Researcher: The binder, an antibody Fv, covers a surface of helices and adjoining loops on an Arm DNA-binding domain-containing protein from Pseudomonas.

The target sequence is MIDKMPTGVEMNGKQLRIWFIFNGQRCREPLEGISKVNKAAIAYADNKRRTILTEIKEGRFDYAAHFPKSPRAACSQALAALR

The starting design is VH: QVQLQQSGADLVRPGASVKLSCTASGFTVRINFMHWVKQRPEQGLEWIGRINASLGRIKYAPKFQDKATLTADTSSNTAYLQLSSLTSEDTAVYYCGRGLYLLSWGQGTTLTVSS VL: DIVMTQSQKLMSTSVGDRVSITCKASQILLVSLAWYQQKPGQSPKPLIYLIPNRNTGVPDRFTGSGSGTDFTLTINNVQSDDLADYFCLQAHSYPDTFGAGTKLELK

Modelled complex:
Amino acid sequence: MIDKMPTGVEMNGKQLRIWFIFNGQRCREPLEGISKVNKAAIAYADNKRRTILTEIKEGRFDYAAHFPKSPRAACSQALAALR
Amino acid sequence: QVQLQQSGADLVRPGASVKLSCTASGFTVRINFMHWVKQRPEQGLEWIGRINASLGRIKYAPKFQDKATLTADTSSNTAYLQLSSLTSEDTAVYYCGRGLYLLSWGQGTTLTVSS
Amino acid sequence: DIVMTQSQKLMSTSVGDRVSITCKASQILLVSLAWYQQKPGQSPKPLIYLIPNRNTGVPDRFTGSGSGTDFTLTINNVQSDDLADYFCLQAHSYPDTFGAGTKLELK
Repeated sequence: MIDKMPTGVEMNGKQLRIWFIFNGQRCREPLEGISKVNKAAIAYADNKRRTILTEIKEGRFDYAAHFPKSPRAACSQALAALR
Repeated sequence: QVQLQQSGADLVRPGASVKLSCTASGFTVRINFMHWVKQRPEQGLEWIGRINASLGRIKYAPKFQDKATLTADTSSNTAYLQLSSLTSEDTAVYYCGRGLYLLSWGQGTTLTVSS
Repeated sequence: DIVMTQSQKLMSTSVGDRVSITCKASQILLVSLAWYQQKPGQSPKPLIYLIPNRNTGVPDRFTGSGSGTDFTLTINNVQSDDLADYFCLQAHSYPDTFGAGTKLELK
């Protein structure tokens, strides 16, 4: 059976990337520290995405905690300050 | 350089109330989740609750629902933990922390409740 | 509440060894688990968060792994500076809960 990617888990070149909706915007983030893209890596990406979705739903998602090196983490903090 | 500076050690009598403070530098308290944690030598670490003032979100662990009140003051960039109806069981070190996974901690405040 | 069990209360090791400290959850977690180091008289120091992310300044010899209910903090090439208590924290389901700790000492 050919591998089926979970919703919101995708390849970007040689890296796994997840996407999710936060504050009405589609966010895309590569996953750091994955040396092989195998079933375990895909399961990890799916679990990370589902963690993020739960935290967003419960109003406790911290972008910088999940993606400290992302340029969007700094932007997310600035937008939070405007509220 | 994120820092959390907590108020000094306090000695209080049973039945009183106390308000512990946690002043931040390097980030804004109002827009972050601020957490409080209790530590006793034989009881380990206990999560008291968290507050994000900008989102209007406050959560308390069930054990602390009637003991603790979390607030934040934007003008002083300070988070507060108020403990009421103090007993000897409230004698502990109290830590504040920043973020969902507590990646920054204050130095702790020792509270002693004694007759 | 999710109970976090660290079955090993005390572990003895030698400099240069590999040590694995375990933490077991009473229900399945996703990636919302963290590890802290605490030395006497100090506040906890964050090591690992959102398994397997390493906090800034934490040496590569500290790694976090695990899934489901079973999680492990591995310390490769143990140093004398690694003498401390180690705690896990789950932030998957309210309320947040800590493990009781594992003390690491040198032989």

Modeller: Every structure and binding outcome here is computed, not measured. Numbering runs sequentially along each chain, not by an antibody scheme. At the start, light-chain CDR1 lies along the target helix spanning Tyr44 to Thr51, both chains meet target Arg60, and heavy-chain CDR1 reaches target Ala81 and Arg83.

Researcher: What would you expect light-chain Leu50→Pro to do to binding?

Modeller: Probably nothing, by the prediction. This CDR2 leucine rests against target His66. The proline cannot be placed with confidence, so the contacts don't explain the tie.

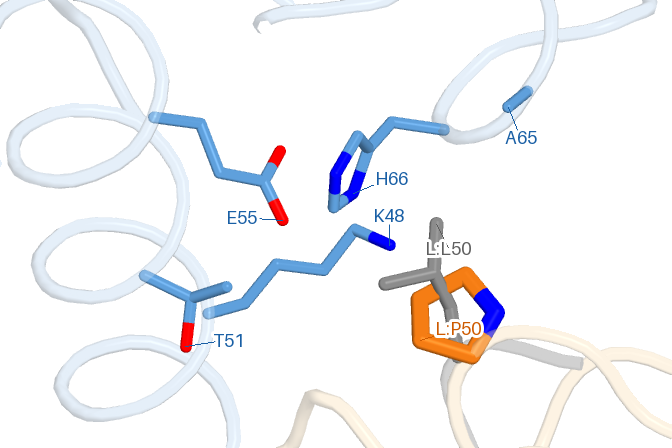
Light-chain Leu50→Pro near target Lys48 and His66, with the old side chain gray, the new one orange and target residues blue. These views use one predicted model apiece and draw its polar contacts as dashes; only those that persist from model to model count as bonds in the text.

Researcher: True or false: light-chain Asn53→Gln would outperform the running best.

Modeller: True, it is predicted to bind better. The CDR2 asparagine only grazes target Tyr44 and Lys48. Glutamine hydrogen-bonds to Lys48 and the backbone of target Ala65, presumably because an extra methylene brings its amide within reach. This mutant becomes the running best.

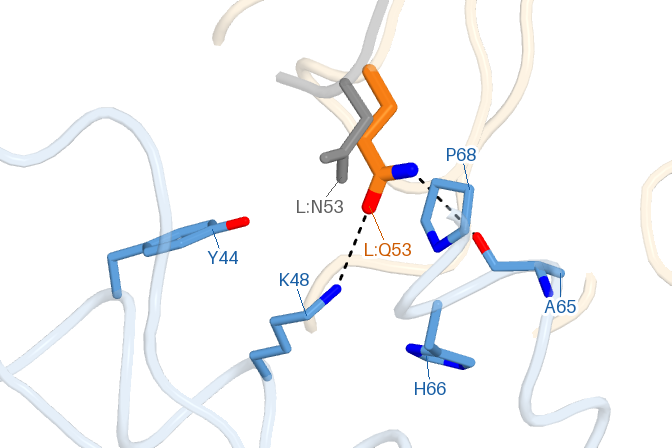
Light-chain Asn53→Gln with target Tyr44, Lys48 and Ala65.

Researcher: Claim: light-chain Pro52→Phe makes a better binder. Agree or disagree?

Modeller: Agree, and the predicted gain is large. Proline contacts only target Tyr44, while phenylalanine also covers Gly33 and Ile34. Light-chain Leu50 gains a backbone hydrogen bond to Tyr44, and heavy-chain Tyr101 settles against target Ala65 and His66, though light-chain CDR1 loosens at target Thr51. Removing proline's constraint may let CDR2 sit better, so the ring need not be the cause. The running best now carries this mutation alongside light-chain Gln53.

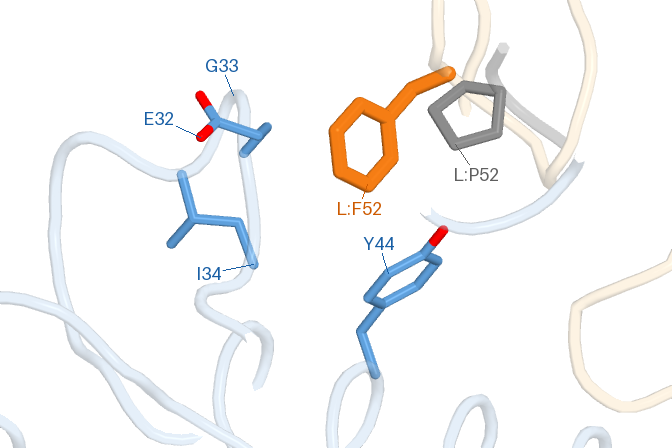
Light-chain Pro52→Phe with target Gly33, Ile34 and Tyr44.

Researcher: If we introduce light-chain Tyr49→Val, should we expect improvement?

Modeller: No, expect no meaningful change. This framework tyrosine skims target Ala65 and Pro68, and valine skims only Ala65. Light-chain Gln53 regains its bonds to target Lys48 and Ala65, while light-chain Phe52 leaves target Gly33. We keep the tyrosine.

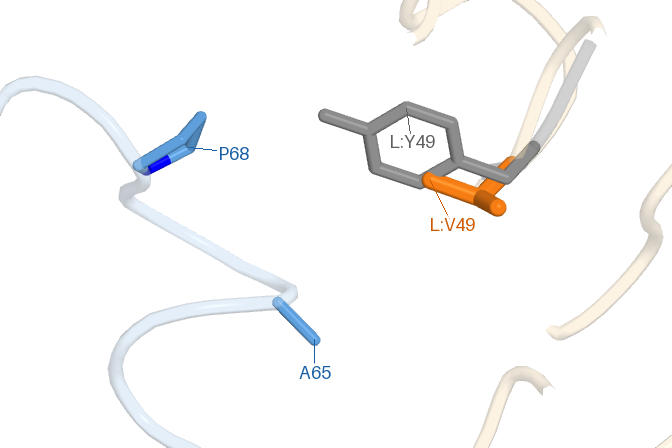
Light-chain Tyr49→Val with target Ala65 and Pro68.

Researcher: Should heavy-chain Arg30→Lys be avoided?

Modeller: Not necessarily; it is predicted to be neutral. The CDR1 arginine hydrogen-bonds to the backbone of target Ala81 and Arg83, whereas lysine merely brushes Arg83. Those bonds apparently add little, though arginine stays.

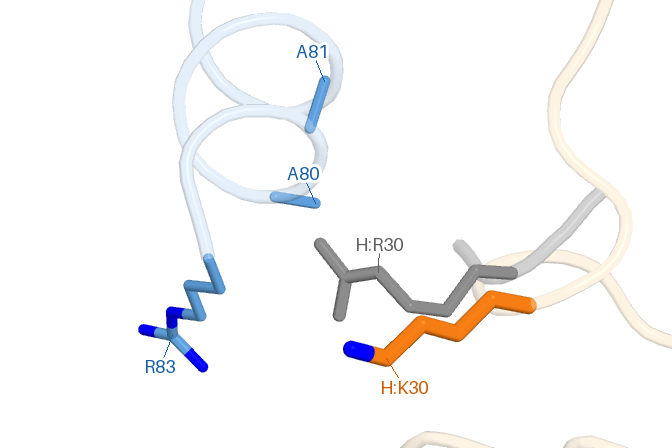
Heavy-chain Arg30→Lys with target Ala81 and Arg83.

Researcher: What would heavy-chain Ile31→Gln do to binding?

Modeller: Probably nothing, in the model. Isoleucine lies against target Gln77, Ala80 and Ala81. The polar glutamine finds no lasting partner, and neighbouring heavy-chain Arg30 loses both backbone bonds. Again, this end of the interface seems to contribute little.

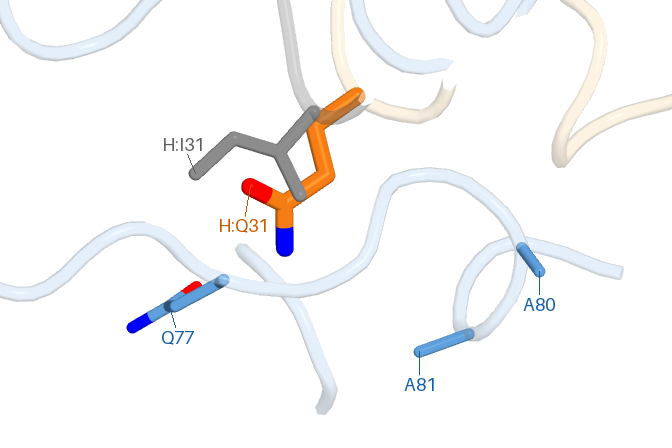
Heavy-chain Ile31→Gln with target Gln77, Ala80 and Ala81.

Researcher: True or false: light-chain Leu30→Asn would beat the running best.

Modeller: False, it is predicted to bind worse. The CDR1 leucine nestles against target Asn47 and Arg50. Asparagine instead touches and hydrogen-bonds to target Thr51. Heavy-chain Tyr101 also leaves target Ala65 and His66, and light-chain Gln53 loses the bond it makes in the running best to the backbone of target Glu32. Even polar side chains offer carbon surface to pack against, and a new hydrogen bond apparently doesn't repay losing that. Leucine stays.

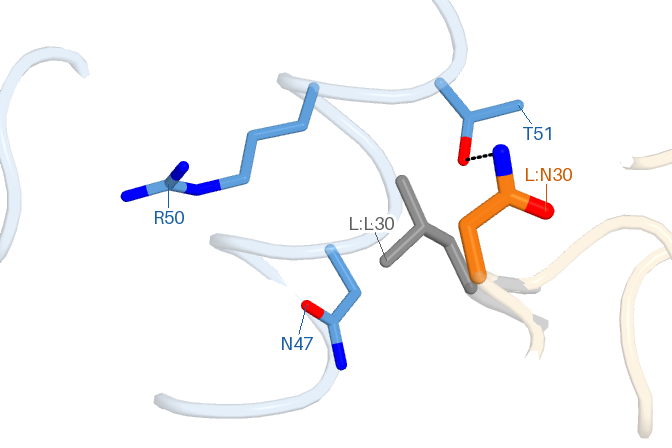
Light-chain Leu30→Asn with target Asn47, Arg50 and Thr51.

Researcher: Claim: light-chain Leu50→Ser improves on the running best. Agree or disagree?

Modeller: Disagree; predicted binding is about equal. Serine keeps the backbone bond to target Tyr44 and trades contact with His66 for a hydrogen bond to Lys48. Heavy-chain Leu100 picks up target His66 and Asp62, while heavy-chain CDR1 loses contacts. With proline also tying earlier, leucine looks dispensable, but it remains.

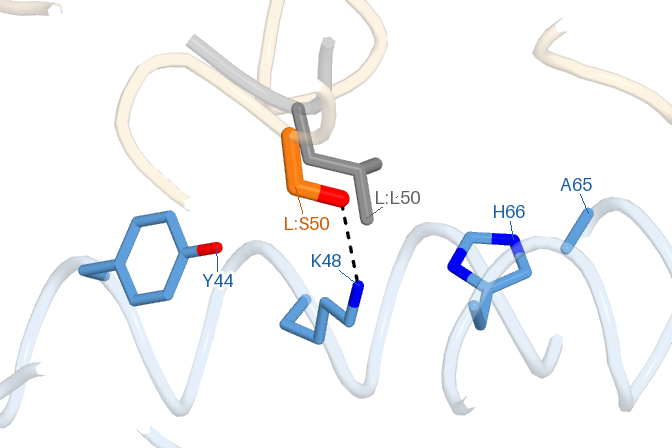
Light-chain Leu50→Ser with target Tyr44, Lys48 and His66.

Researcher: If we introduce heavy-chain Phe33→Leu, should the binder improve?

Modeller: No, expect much the same binding. Both CDR1 side chains lie against target Arg60, suggesting that an aliphatic surface serves as well as a ring. Nearby, heavy-chain Asn52 replaces heavy-chain Arg57 in bonding to the backbone of target Gly59.

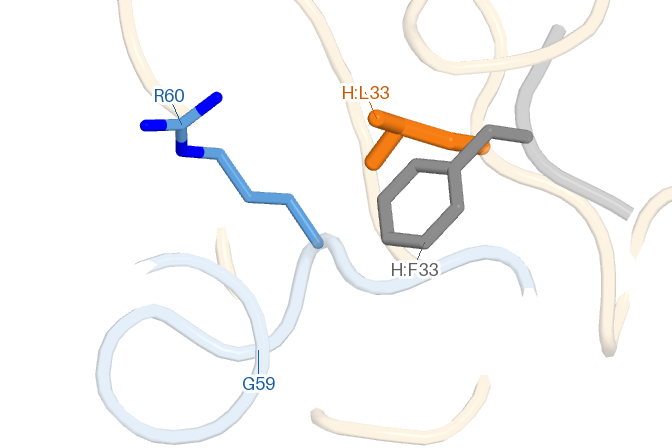
Heavy-chain Phe33→Leu with target Gly59 and Arg60.

Researcher: Should light-chain Phe52→Ser be avoided?

Modeller: Not necessarily; the prediction is a tie. Serine gives up the packing against target Gly33 and Ile34 and hardly reaches Tyr44. Since so small a residue matches phenylalanine, the earlier gain probably owes more to removing proline than to adding a ring. Phenylalanine is retained.

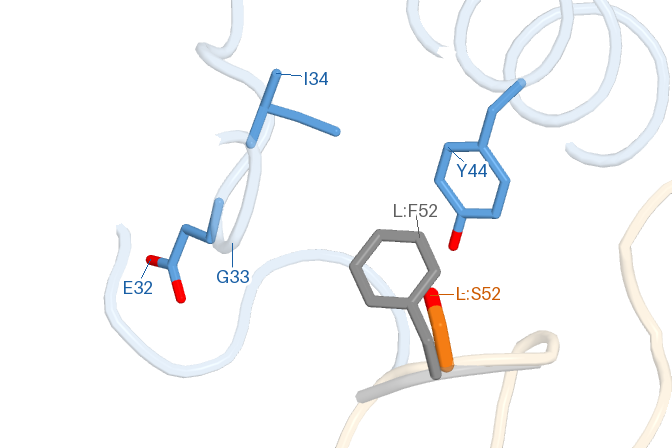
Light-chain Phe52→Ser with target Gly33, Ile34 and Tyr44.

Researcher: What do you expect from light-chain Tyr49→Ala?

Modeller: Probably no change in predicted binding. Tyrosine's faint contact with target Ala65 and Pro68 disappears, and heavy-chain Leu103 now meets Ala65. A few contacts elsewhere lapse without evident cost. As with valine, the ring seems unneeded.

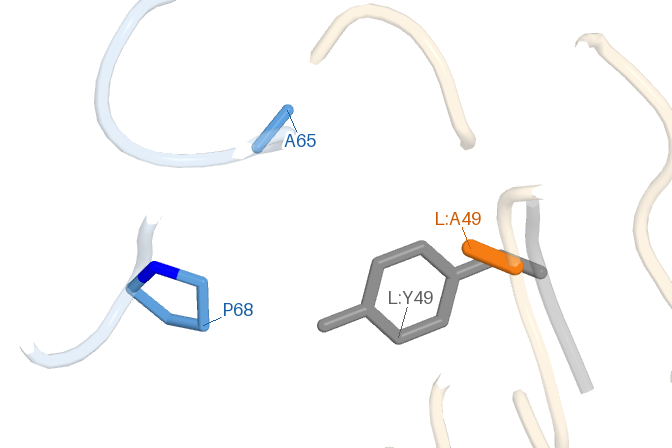
Light-chain Tyr49→Ala with target Ala65 and Pro68.

Researcher: True or false: light-chain Phe52→Trp would outperform the running best.

Modeller: False, the two are predicted to tie. Tryptophan covers the same target residues, Gly33, Ile34 and Tyr44, while light-chain Gln53 loses its bond to target Glu32. Small and large side chains fare alike here, which fits proline having been the limitation.

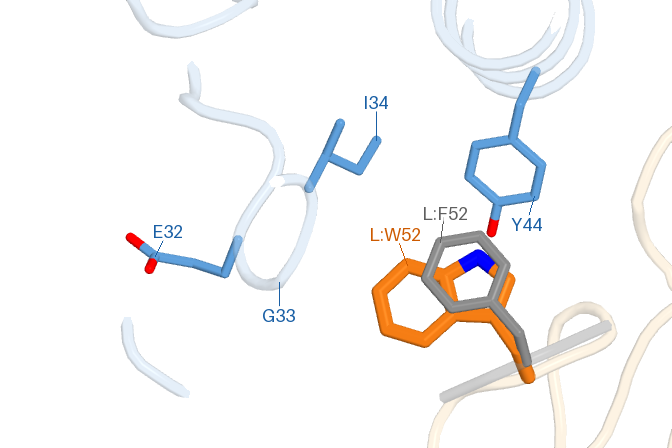
Light-chain Phe52→Trp with target Gly33, Ile34 and Tyr44.

Researcher: Claim: heavy-chain Leu100→Tyr is the better binder. Agree or disagree?

Modeller: Disagree; the model has them about level. The CDR3 leucine sits against target Glu55. Tyrosine instead packs against and hydrogen-bonds to target Arg60, while heavy-chain Arg50 loses its contact with that residue. This looks like an exchange of contacts with no net gain.

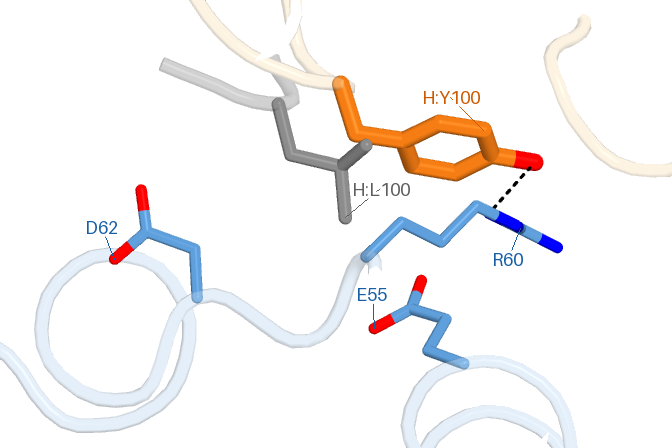
Heavy-chain Leu100→Tyr with target Glu55, Arg60 and Asp62.

Researcher: If we introduce light-chain Tyr49→Lys, should we expect better binding?

Modeller: No, expect no real difference. Lysine lies against target Ala65 more firmly than tyrosine does, but forms no salt bridge. Heavy-chain contacts reshuffle around target Gly59 and Arg60. Like valine and alanine, it suggests a tolerant framework position.

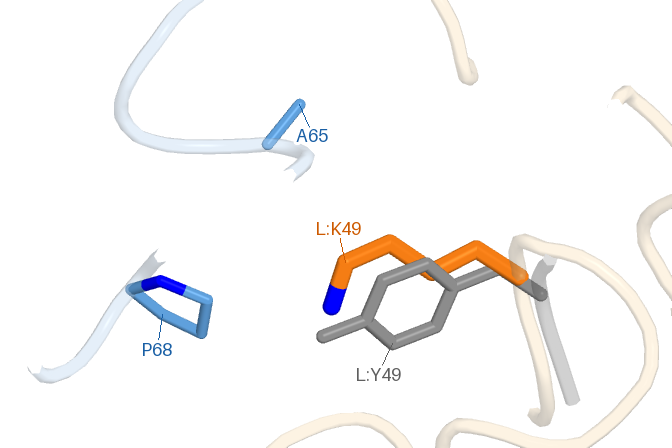
Light-chain Tyr49→Lys with target Ala65 and Pro68.

Researcher: Should heavy-chain Gly99→Lys be avoided?

Modeller: Not necessarily; its predicted effect is neutral. The CDR3 glycine scarcely touches target Asp62, whereas lysine packs against it and forms a salt bridge. Heavy-chain CDR1 meanwhile loses contacts with target Gln77, Ala81 and Arg83. The cost of stripping water from both charges may cancel their attraction. Glycine stays.

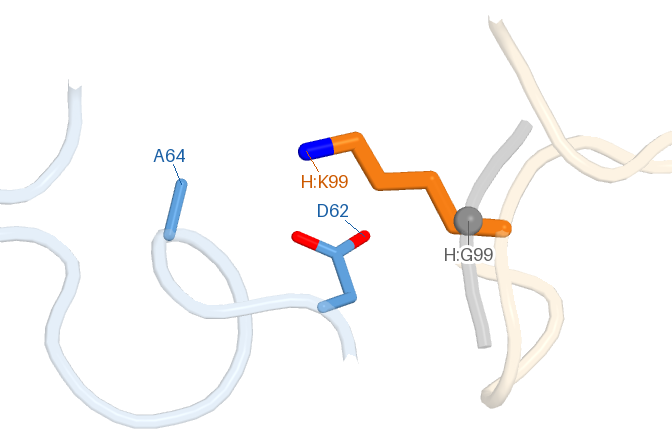
Heavy-chain Gly99→Lys with target Asp62 and Ala64.

Researcher: Which design comes out best overall?

Modeller: The one with light-chain Pro52→Phe + Asn53→Gln. It is predicted to bind far better than the start, with moderate confidence in the modelled interface.

Its sequence is VH: QVQLQQSGADLVRPGASVKLSCTASGFTVRINFMHWVKQRPEQGLEWIGRINASLGRIKYAPKFQDKATLTADTSSNTAYLQLSSLTSEDTAVYYCGRGLYLLSWGQGTTLTVSS VL: DIVMTQSQKLMSTSVGDRVSITCKASQILLVSLAWYQQKPGQSPKPLIYLIFQRNTGVPDRFTGSGSGTDFTLTINNVQSDDLADYFCLQAHSYPDTFGAGTKLELK

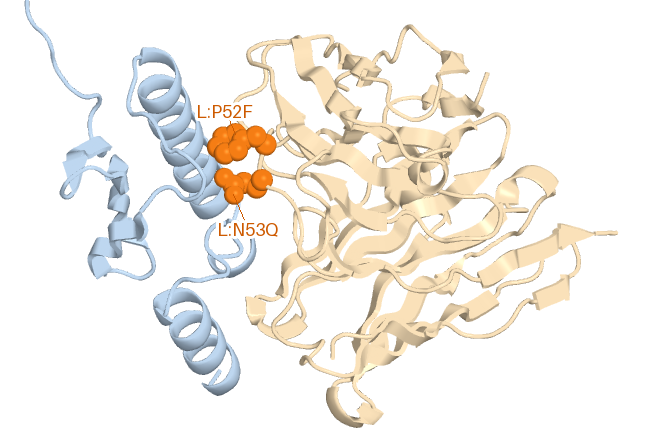
The whole final complex, with the target pale blue, the binder pale orange and the side chains that differ from the start as orange spheres.

Researcher: What does this target want from a binder?

Modeller: The predictions favor a light chain fitted closely along the target's Tyr44 to Thr51 helix. They favor leucine's hydrophobic packing at light-chain 30, against target Asn47 and Arg50, and disfavor asparagine there. They disfavor proline at light-chain 52, where phenylalanine, tryptophan and serine serve equally. At light-chain 53 they prefer glutamine's longer reach to asparagine, although its hydrogen-bond partner varies.

Light-chain Val31 on that helix, heavy-chain Tyr101 bonding to target Glu55, and the light-chain Ala91 and His92 backbone bonding to target Arg60 also support the modelled interface, but none is tested by mutation. Light-chain 49 and 50 and heavy-chain 30, 31, 33, 99 and 100 tolerate the substitutions tried, and new hydrogen bonds or a salt bridge at those positions bring no predicted gain.